Side-chain substitutions in a minibinder against a DUF6314 protein

The target is a DUF6314 domain-containing protein from Rhodobacterales.

Target sequence: MPQLNDFTGHWTLSRQILQANGPEGRFTGQAVFTPEGAGLRYHEAGQLVLAGEAAMRAERDYLWQAEGGQIVVRFEDGRDFHRFDPRLAEAAHWCDPDDYRVRYDFARWPDWSSEWRVTGPRKDYVMISRYTRG

Starting binder sequence: MKKLYWKRRKLDDGTFLFTLKLEGDIVRITSSKSEIRYVFLSDGSVFEVDIDEDSEEDEEEGVVEVD

Computed backbone of the complex, before any changes:
């Protein structure tokens, strides 16, 4: 199972967003983890394509830190986002009235992926992100 | 109801930089168009929004209510 420092470096990122009733989205780009303080700064940038729309460039950052046996993921302003145990690779994030669940897959490390599944009264979608070295 | 805050900056090359924020989740999007119809957030959330395309100034900002 990876530890925090194993994520350091450059990754090719491919992402797909699938909605029950809405446009599909695809993102291709790069993700980079660089040392920052006691943890890592995550930065992703790439092209976002929505069905029927012109391609857009999208960027975002997170902060990743190790705390005990968990990895804690925070938004760039330091607010908590979620946390997970790499050995269990699953987390939940309740945002009333919706249920947000993430599952990480490290079985084919250094290839890895994440899957967000969101369900609620008006939401039903899956976001799958796949990472490979380079 | 949640509030999605947006800022739009017109860049020198005629494209637009949007900074979108929902409860700490910030995404930056560069587009050739002055408006965004769909917003994708860190958890995969997708919102259909209608961001005002009034571009009298180089920078504008606003808020959209989302689910």
């Amino acid at each position: 199972m990876p530890q925090l420092n194993d994520f350091t470096g450059h990754w090719t990122l491919s992402r797909q967003i699938l909605q029950a009733n809405g446009p599909e989205g695809r993102f291709t780009g790069q993700a980079v983890f660089t040392p920052e303080g006691a943890g890592l700064r995550y930065h992703e940038a790439g092209q976002l394509v929505l069905a029927g729309e012109a391609a857009m460039r999208a960027e975002r950052d997170y902060l990743w830190q190790a705390e005990g046996g968990q990895i804690v993921v925070r938004f760039e302003d330091g607010r908590d986002f979620h946390r997970f145990d790499p050995r269990l690779a699953e987390a939940a994030h309740w945002c009333d009235p919706d249920d947000y669940r993430v599952r990480y897959d490290f079985a084919r490390w250094p290839d890895w992926s994440s899957e967000w599944r969101v369900t609620g009264p008006r939401k039903d979608y899956v976001m799958i992100s796949r990472y490979t070295r380079g | 109801m949640k509030k999605l805050y947006w800022k739009r900056r017109k860049l020198d090359d005629g494209t637009f930089l949007f900074t979108l924020k929902l409860e700490g989740d910030i995404v930056r999007i560069t587009s050739s168009k002055s408006e965004i119809r769909y917003v994708f957030l860190s958890d995969g959330s997708v919102f259909e929004v209608d961001i005002d395309e009034d571009s009298e100034e180089d920078e504008e900002e606003g808020v959209v209510e989302v689910d």

All structures and binding changes described here are computational predictions, not experimental observations.

1. The first design combines G24→R and Y38→E. Binder G24, in a loop, grazes target F75, D77 and R79, while Y38 rests against target P23 and L50. The binder bearing both substitutions is predicted to underperform the starting design, which is kept. R24 forms a salt bridge with target D77 but also approaches the positive R79, and E38 stays against target P23 and L50. Charge repulsion, or a carboxylate on a nonpolar patch, may outweigh the new bridge.

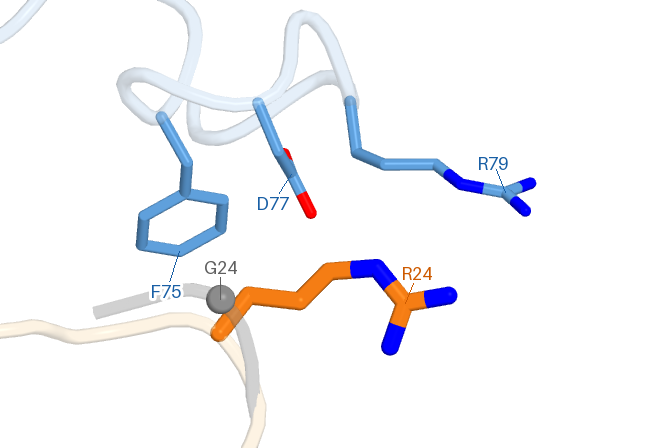
G24→R beside target F75, D77 and R79, with the old side chain gray, the new one orange and target residues blue. The close-ups each come from a single predicted structure, whose polar contacts are dashed; the discussion ignores those that don't recur across predictions.

2. F40→Y and F47→Y each add a hydroxyl. Binder F40 lies against target I17, G25, L48 and L50, with its backbone hydrogen-bonded to R60, and F47 just reaches target K123. In simulations of the complex, this variant is predicted to bind far less favorably than the starting design. The binder adopts a different pose, in which neither tyrosine holds a lasting contact. Possibly the nonpolar surroundings of position 40 cannot accommodate a ring lengthened by a hydroxyl.

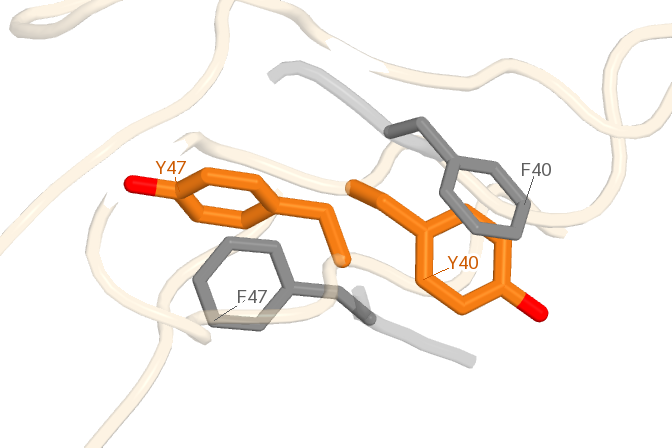
F40→Y and F47→Y, with the old binder laid onto the new pose and no target residue near enough to draw.

3. F47→Y is now paired with L41→M. Binder L41 hydrogen-bonds through its backbone to target R60, and F47 lies at the edge of target K123. The modeled complex suggests that the pair tightens binding, and it becomes the best design so far. Y47 hydrogen-bonds to target K123, while M41 only brushes target R60. The new bond could explain the gain, though neither substitution is tested alone. That Y47 is accepted here points to F40→Y as the likelier problem in design 2.

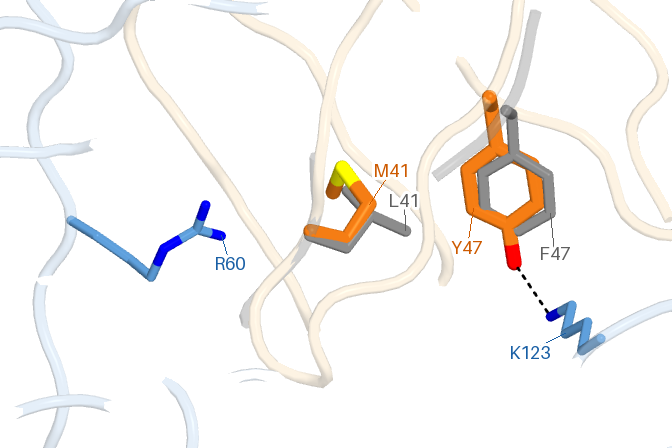
L41→M and F47→Y with target R60 and K123.

4. This design makes R28→Y and Y47→H. Binder R28 pairs its backbone with target E59 and forms a salt bridge with E76, while Y47 bonds to target K123. The variant is predicted to fall far short of the best design so far. It cannot be placed reliably on the target, so contacts cannot explain the loss or assign it to either substitution.

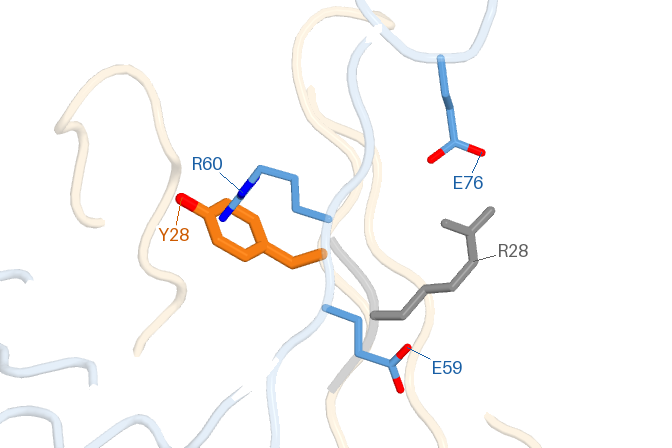
R28→Y with target E59, R60 and E76, the variant laid onto the earlier design's pose.

5. I26→F and Y38→N alter an isoleucine that touches target E76 and a tyrosine that covers target P23, L50 and A51. In simulations, the variant is predicted to bind less favorably than the best design so far. F26 still meets target E76. N38 hydrogen-bonds to target E53 and keeps L50, but leaves P23 and A51. As in design 1, a smaller polar residue may be a poor replacement for a ring on this nonpolar patch.

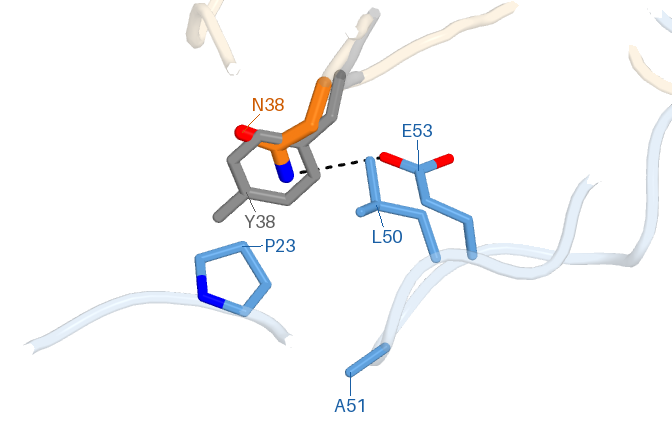
Y38→N with target P23, L50, A51 and E53.

6. D25→L comes with Y47→R. Binder D25 touches target F75 and forms a salt bridge with R60, and Y47 hydrogen-bonds to target K123. The modeled complex suggests that binding loosens greatly relative to the best design so far. L25 contacts target Y62 and F75 but cannot keep the bridge, while R47 brings a positive charge near target K123. Binder V27 and F40 also lose contacts with target R60. Repulsion and the disturbance around R60 may both contribute.

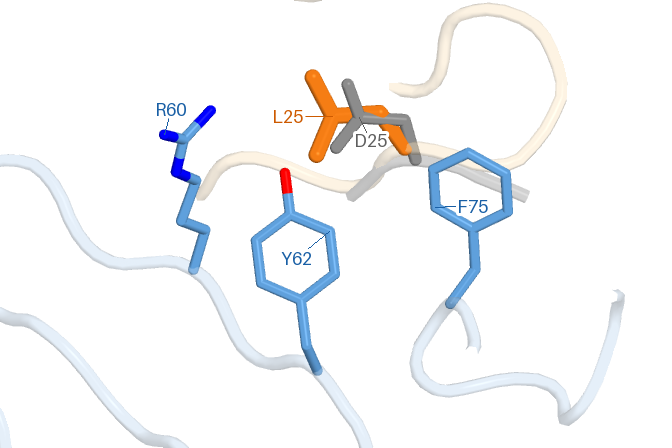
D25→L with target R60, Y62 and F75.

7. R28→I and I29→S change neighbors in the binder's third strand. R28 engages target E59 and E76, and I29 leans on target M56. The binder bearing them is predicted to underperform the best design so far by a wide margin. No dependable pose emerges. One possibility is that removing nonpolar bulk at position 29 weakens the pairing of binder and target strands.

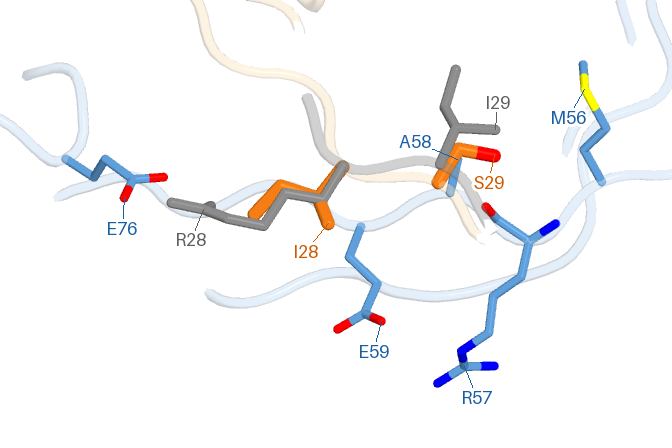
R28→I and I29→S with target M56, R57, A58, E59 and E76, the variant laid onto the earlier design's pose.

8. E23→W and G24→Y put aromatic rings into a binder loop. E23 lightly touches target R79, and G24 skims target F75, D77 and R79. In simulations, the variant is predicted to bind far less favorably than the best design so far. Y24 settles against target F75 and R79, W23 finds no stable partner, and binder D25 loses its salt bridge to target R60. Since design 1 also removes G24, the loop may need glycine's flexibility or small size.

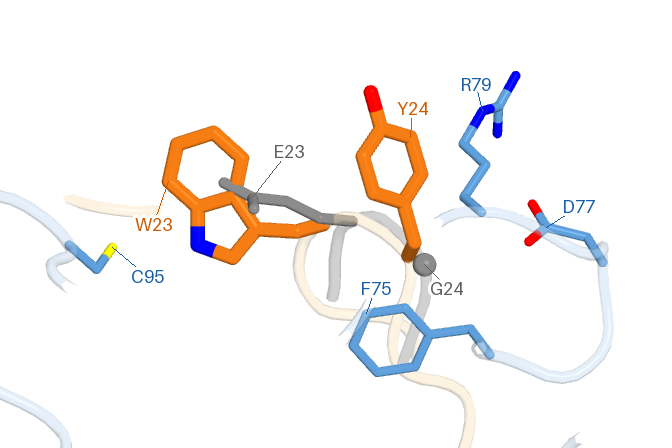
G24→Y and E23→W with target F75, D77, R79 and C95.

9. The substitutions here are R37→K and D67→N. Binder R37 has marginal contact with target E53, and the terminal D67 forms a salt bridge with target R122. The modeled complex suggests essentially unchanged binding, and the best design so far is retained. K37 remains just within reach of target E53, while N67 gives up the bridge and only grazes target R122 and K123. An ion pair at a chain end, where water competes for both charges, probably contributes little.

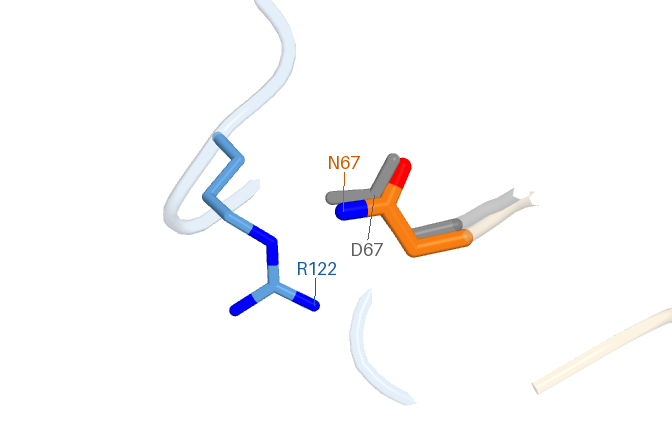
D67→N with target R122.

10. V27→L accompanies F40→Q. Binder V27 rests on target R60. F40 at this stage contacts target R15, I17, L48 and M127, with a backbone hydrogen bond to R60. The binder bearing the pair is predicted to outperform the best design so far, and both substitutions are carried forward. Q40 touches target I17 and L50, keeps the backbone bond and adds a side-chain hydrogen bond to R60. L27 only skirts target A58, E59 and R60. Flexible glutamine may reach a polar partner where the rigid tyrosine of design 2 cannot fit, although L27 may share in the gain.

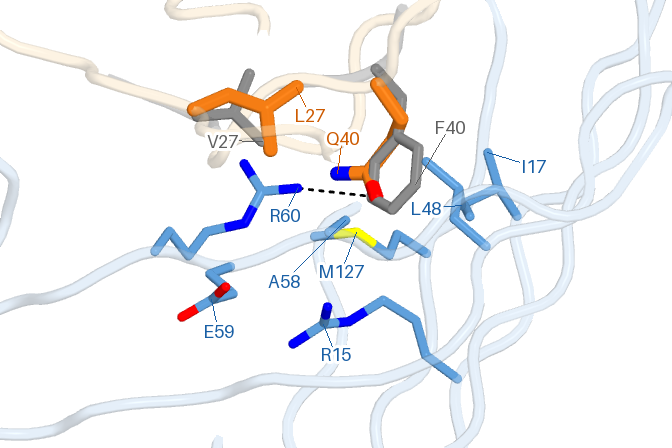
F40→Q and V27→L with target R15, I17, L48, A58, E59, R60 and M127.

11. This design carries K2→R and D43→V. Binder K2 sits near the like charge of target K123. D43 lies against target F81, Y100 and W116, with a backbone hydrogen bond to Y125. In simulations, the variant is predicted to bind about as favorably as the best design so far, and it is not adopted. R2 remains near target K123. V43 meets target F75, and the backbones of binder V43 and G44 bond to target Y100, while binder S45 loses its bonds to target Y125. The loop appears to trade one set of contacts for another of similar value.

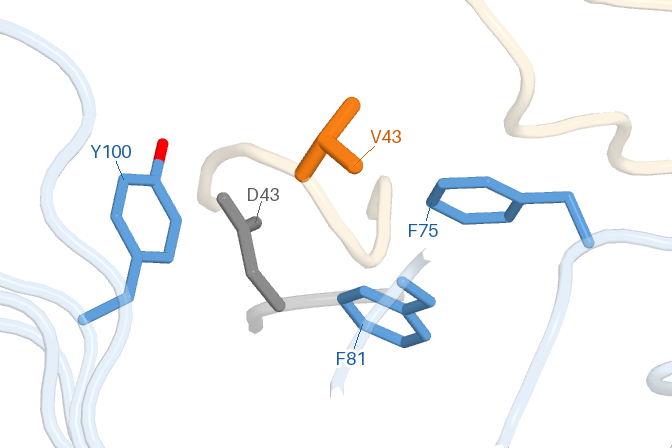
D43→V with target F75, F81 and Y100, the old binder laid onto the new pose.

12. I29→W and S45→Y enlarge two binder side chains. I29 contacts target M56 and A58, and S45 hydrogen-bonds to target Y125 through both backbone and side chain. The modeled complex suggests much looser binding than in the best design so far. W29 extends to target L48, and Y45 lies against target K123 and Y125 but keeps only the backbone bond. Binder Q40 loses its side-chain bond to target R60, and binder D43 leaves target W116. The added bulk plausibly pushes neighboring contacts apart.

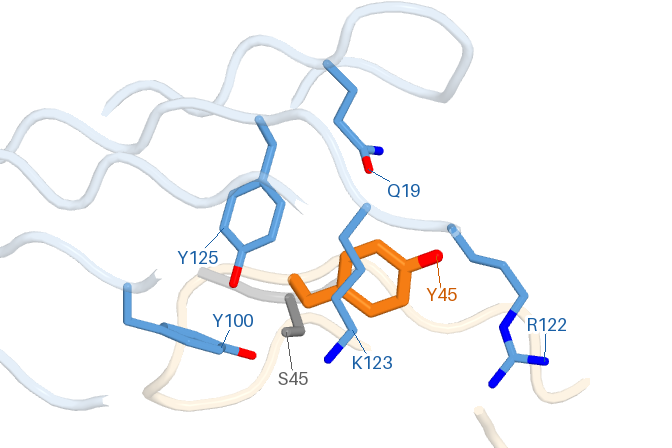
S45→Y with target Q19, Y100, R122, K123 and Y125.

13. R28→H and I29→T replace the arginine that engages target E59 and E76 and the isoleucine that covers target M56 and A58. The resulting binder is predicted to perform far below the best design so far. Its position on the target is too uncertain for contacts to be assigned. Threonine keeps isoleucine's branching but is smaller and more polar, which may suit this patch poorly; the histidine could also be responsible.

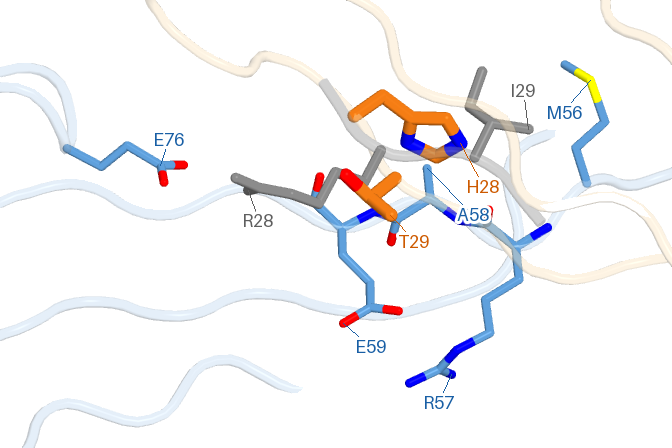
R28→H and I29→T with target M56, R57, A58, E59 and E76, the variant laid onto the earlier design's pose.

14. V46→I is combined with E60→V. Binder V46 touches target Q19 and L50, whereas binder E60 has no persistent contact with the target. In simulations, the variant is predicted to bind more favorably than the best design so far, which it replaces. I46 lies across target I17, P23, E24 and L50, V60 still has no partner, and binder Y47 loses its hydrogen bond to target K123. The extra carbon at position 46 may fill this largely nonpolar surface better, though an indirect effect of V60 cannot be excluded.

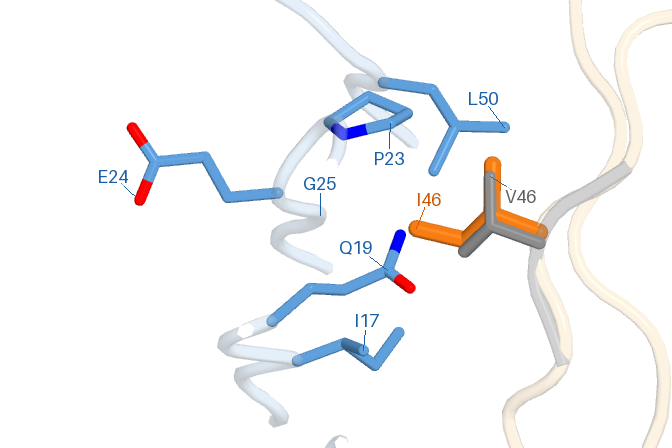
V46→I with target I17, Q19, P23, E24, G25 and L50.

15. I29→M is paired with S45→F. Binder I29 rests on target M56 and A58, and S45 now hydrogen-bonds to target K123 and Y125. The modeling suggests that binding loosens greatly against the best design so far, and it yields no trustworthy pose. Phenylalanine cannot make serine's side-chain bonds and may be too large, like tyrosine in design 12. Methionine is nonpolar but lacks isoleucine's strand-favoring branching, so either substitution could matter.

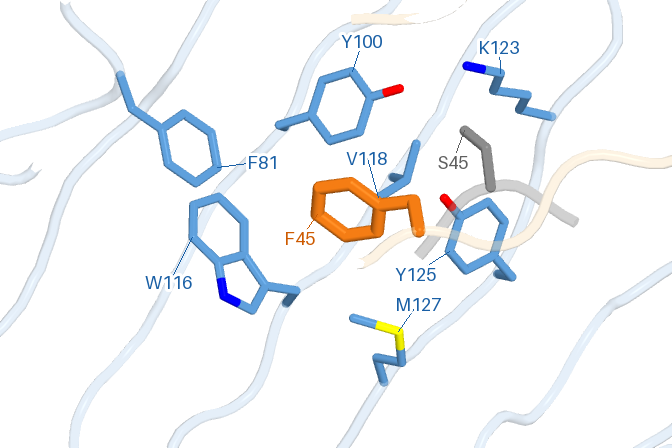
S45→F with target F81, Y100, W116, V118, K123, Y125 and M127.

16. This design makes R28→S and Y47→F. Binder R28 has its backbone pairing with target E59 and its salt bridge with E76, while Y47 now only brushes target K123. The variant is predicted to perform like the best design so far, which stays in place. S28 keeps the backbone pairing without the bridge, and F47 makes no lasting contact. Both the bridge and the hydroxyl seem dispensable here, so losing arginine's charge is unlikely by itself to explain designs 4, 7 and 13.

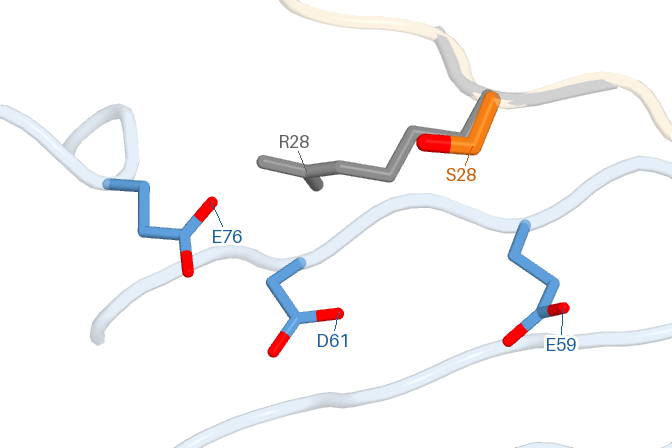
R28→S with target E59, D61 and E76.

17. I26→V and D67→A shorten two binder side chains. I26 touches target E76, and D67 forms a salt bridge with target R122. In simulations, the variant is predicted to bind about as favorably as the best design so far, and neither substitution is kept. V26 still reaches target E76, while A67 loses the bridge and merely grazes target K123. As in design 9, the terminal charge appears to add little.

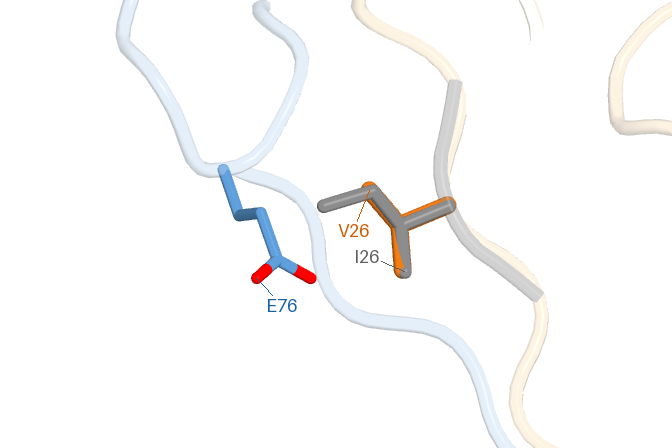
I26→V with target E76.

The best design overall is design 14, which carries V27→L, F40→Q, L41→M, V46→I, F47→Y and E60→V. It is predicted to bind far better than the starting design, and its interface is modeled with confidence.

Final binder sequence: MKKLYWKRRKLDDGTFLFTLKLEGDILRITSSKSEIRYVQMSDGSIYEVDIDEDSEEDEVEGVVEVD

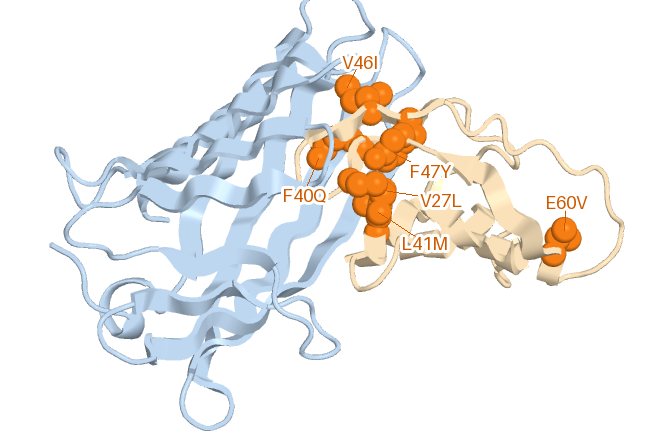
The whole final complex, with the target pale blue, the binder pale orange and side chains that differ from the start as orange spheres.

The predictions favor a binder that pairs a strand with the target, joining the backbones of binder positions 28 and 30 to target E59 and R57. Arginine or serine serves at position 28. Isoleucine is favored at position 29, over target M56 and A58: every design that replaces it fares far worse, although each also carries a second substitution.

Beside this strand, the favored binder covers the nonpolar surface around target I17, P23 and L50 with tyrosine at position 38 and isoleucine at 46. Glutamine at 40 touches the same surface while hydrogen-bonding to target R60. Small polar residues meet the target's aromatic side chains, with binder S42 bonding to target Y62, binder D43 to target Y100, and binder S45 to target Y125 and nearby K123. Valine is also tolerated at 43, and the salt bridges to target E76 and R122 appear optional.

With the caution that all substitutions come in pairs, the predictions argue against large residues at binder position 24, small polar or acidic replacements at 38, tyrosine at 40 and aromatic rings at 45. They also disfavor leucine at 25, and arginine or histidine at 47, next to target K123.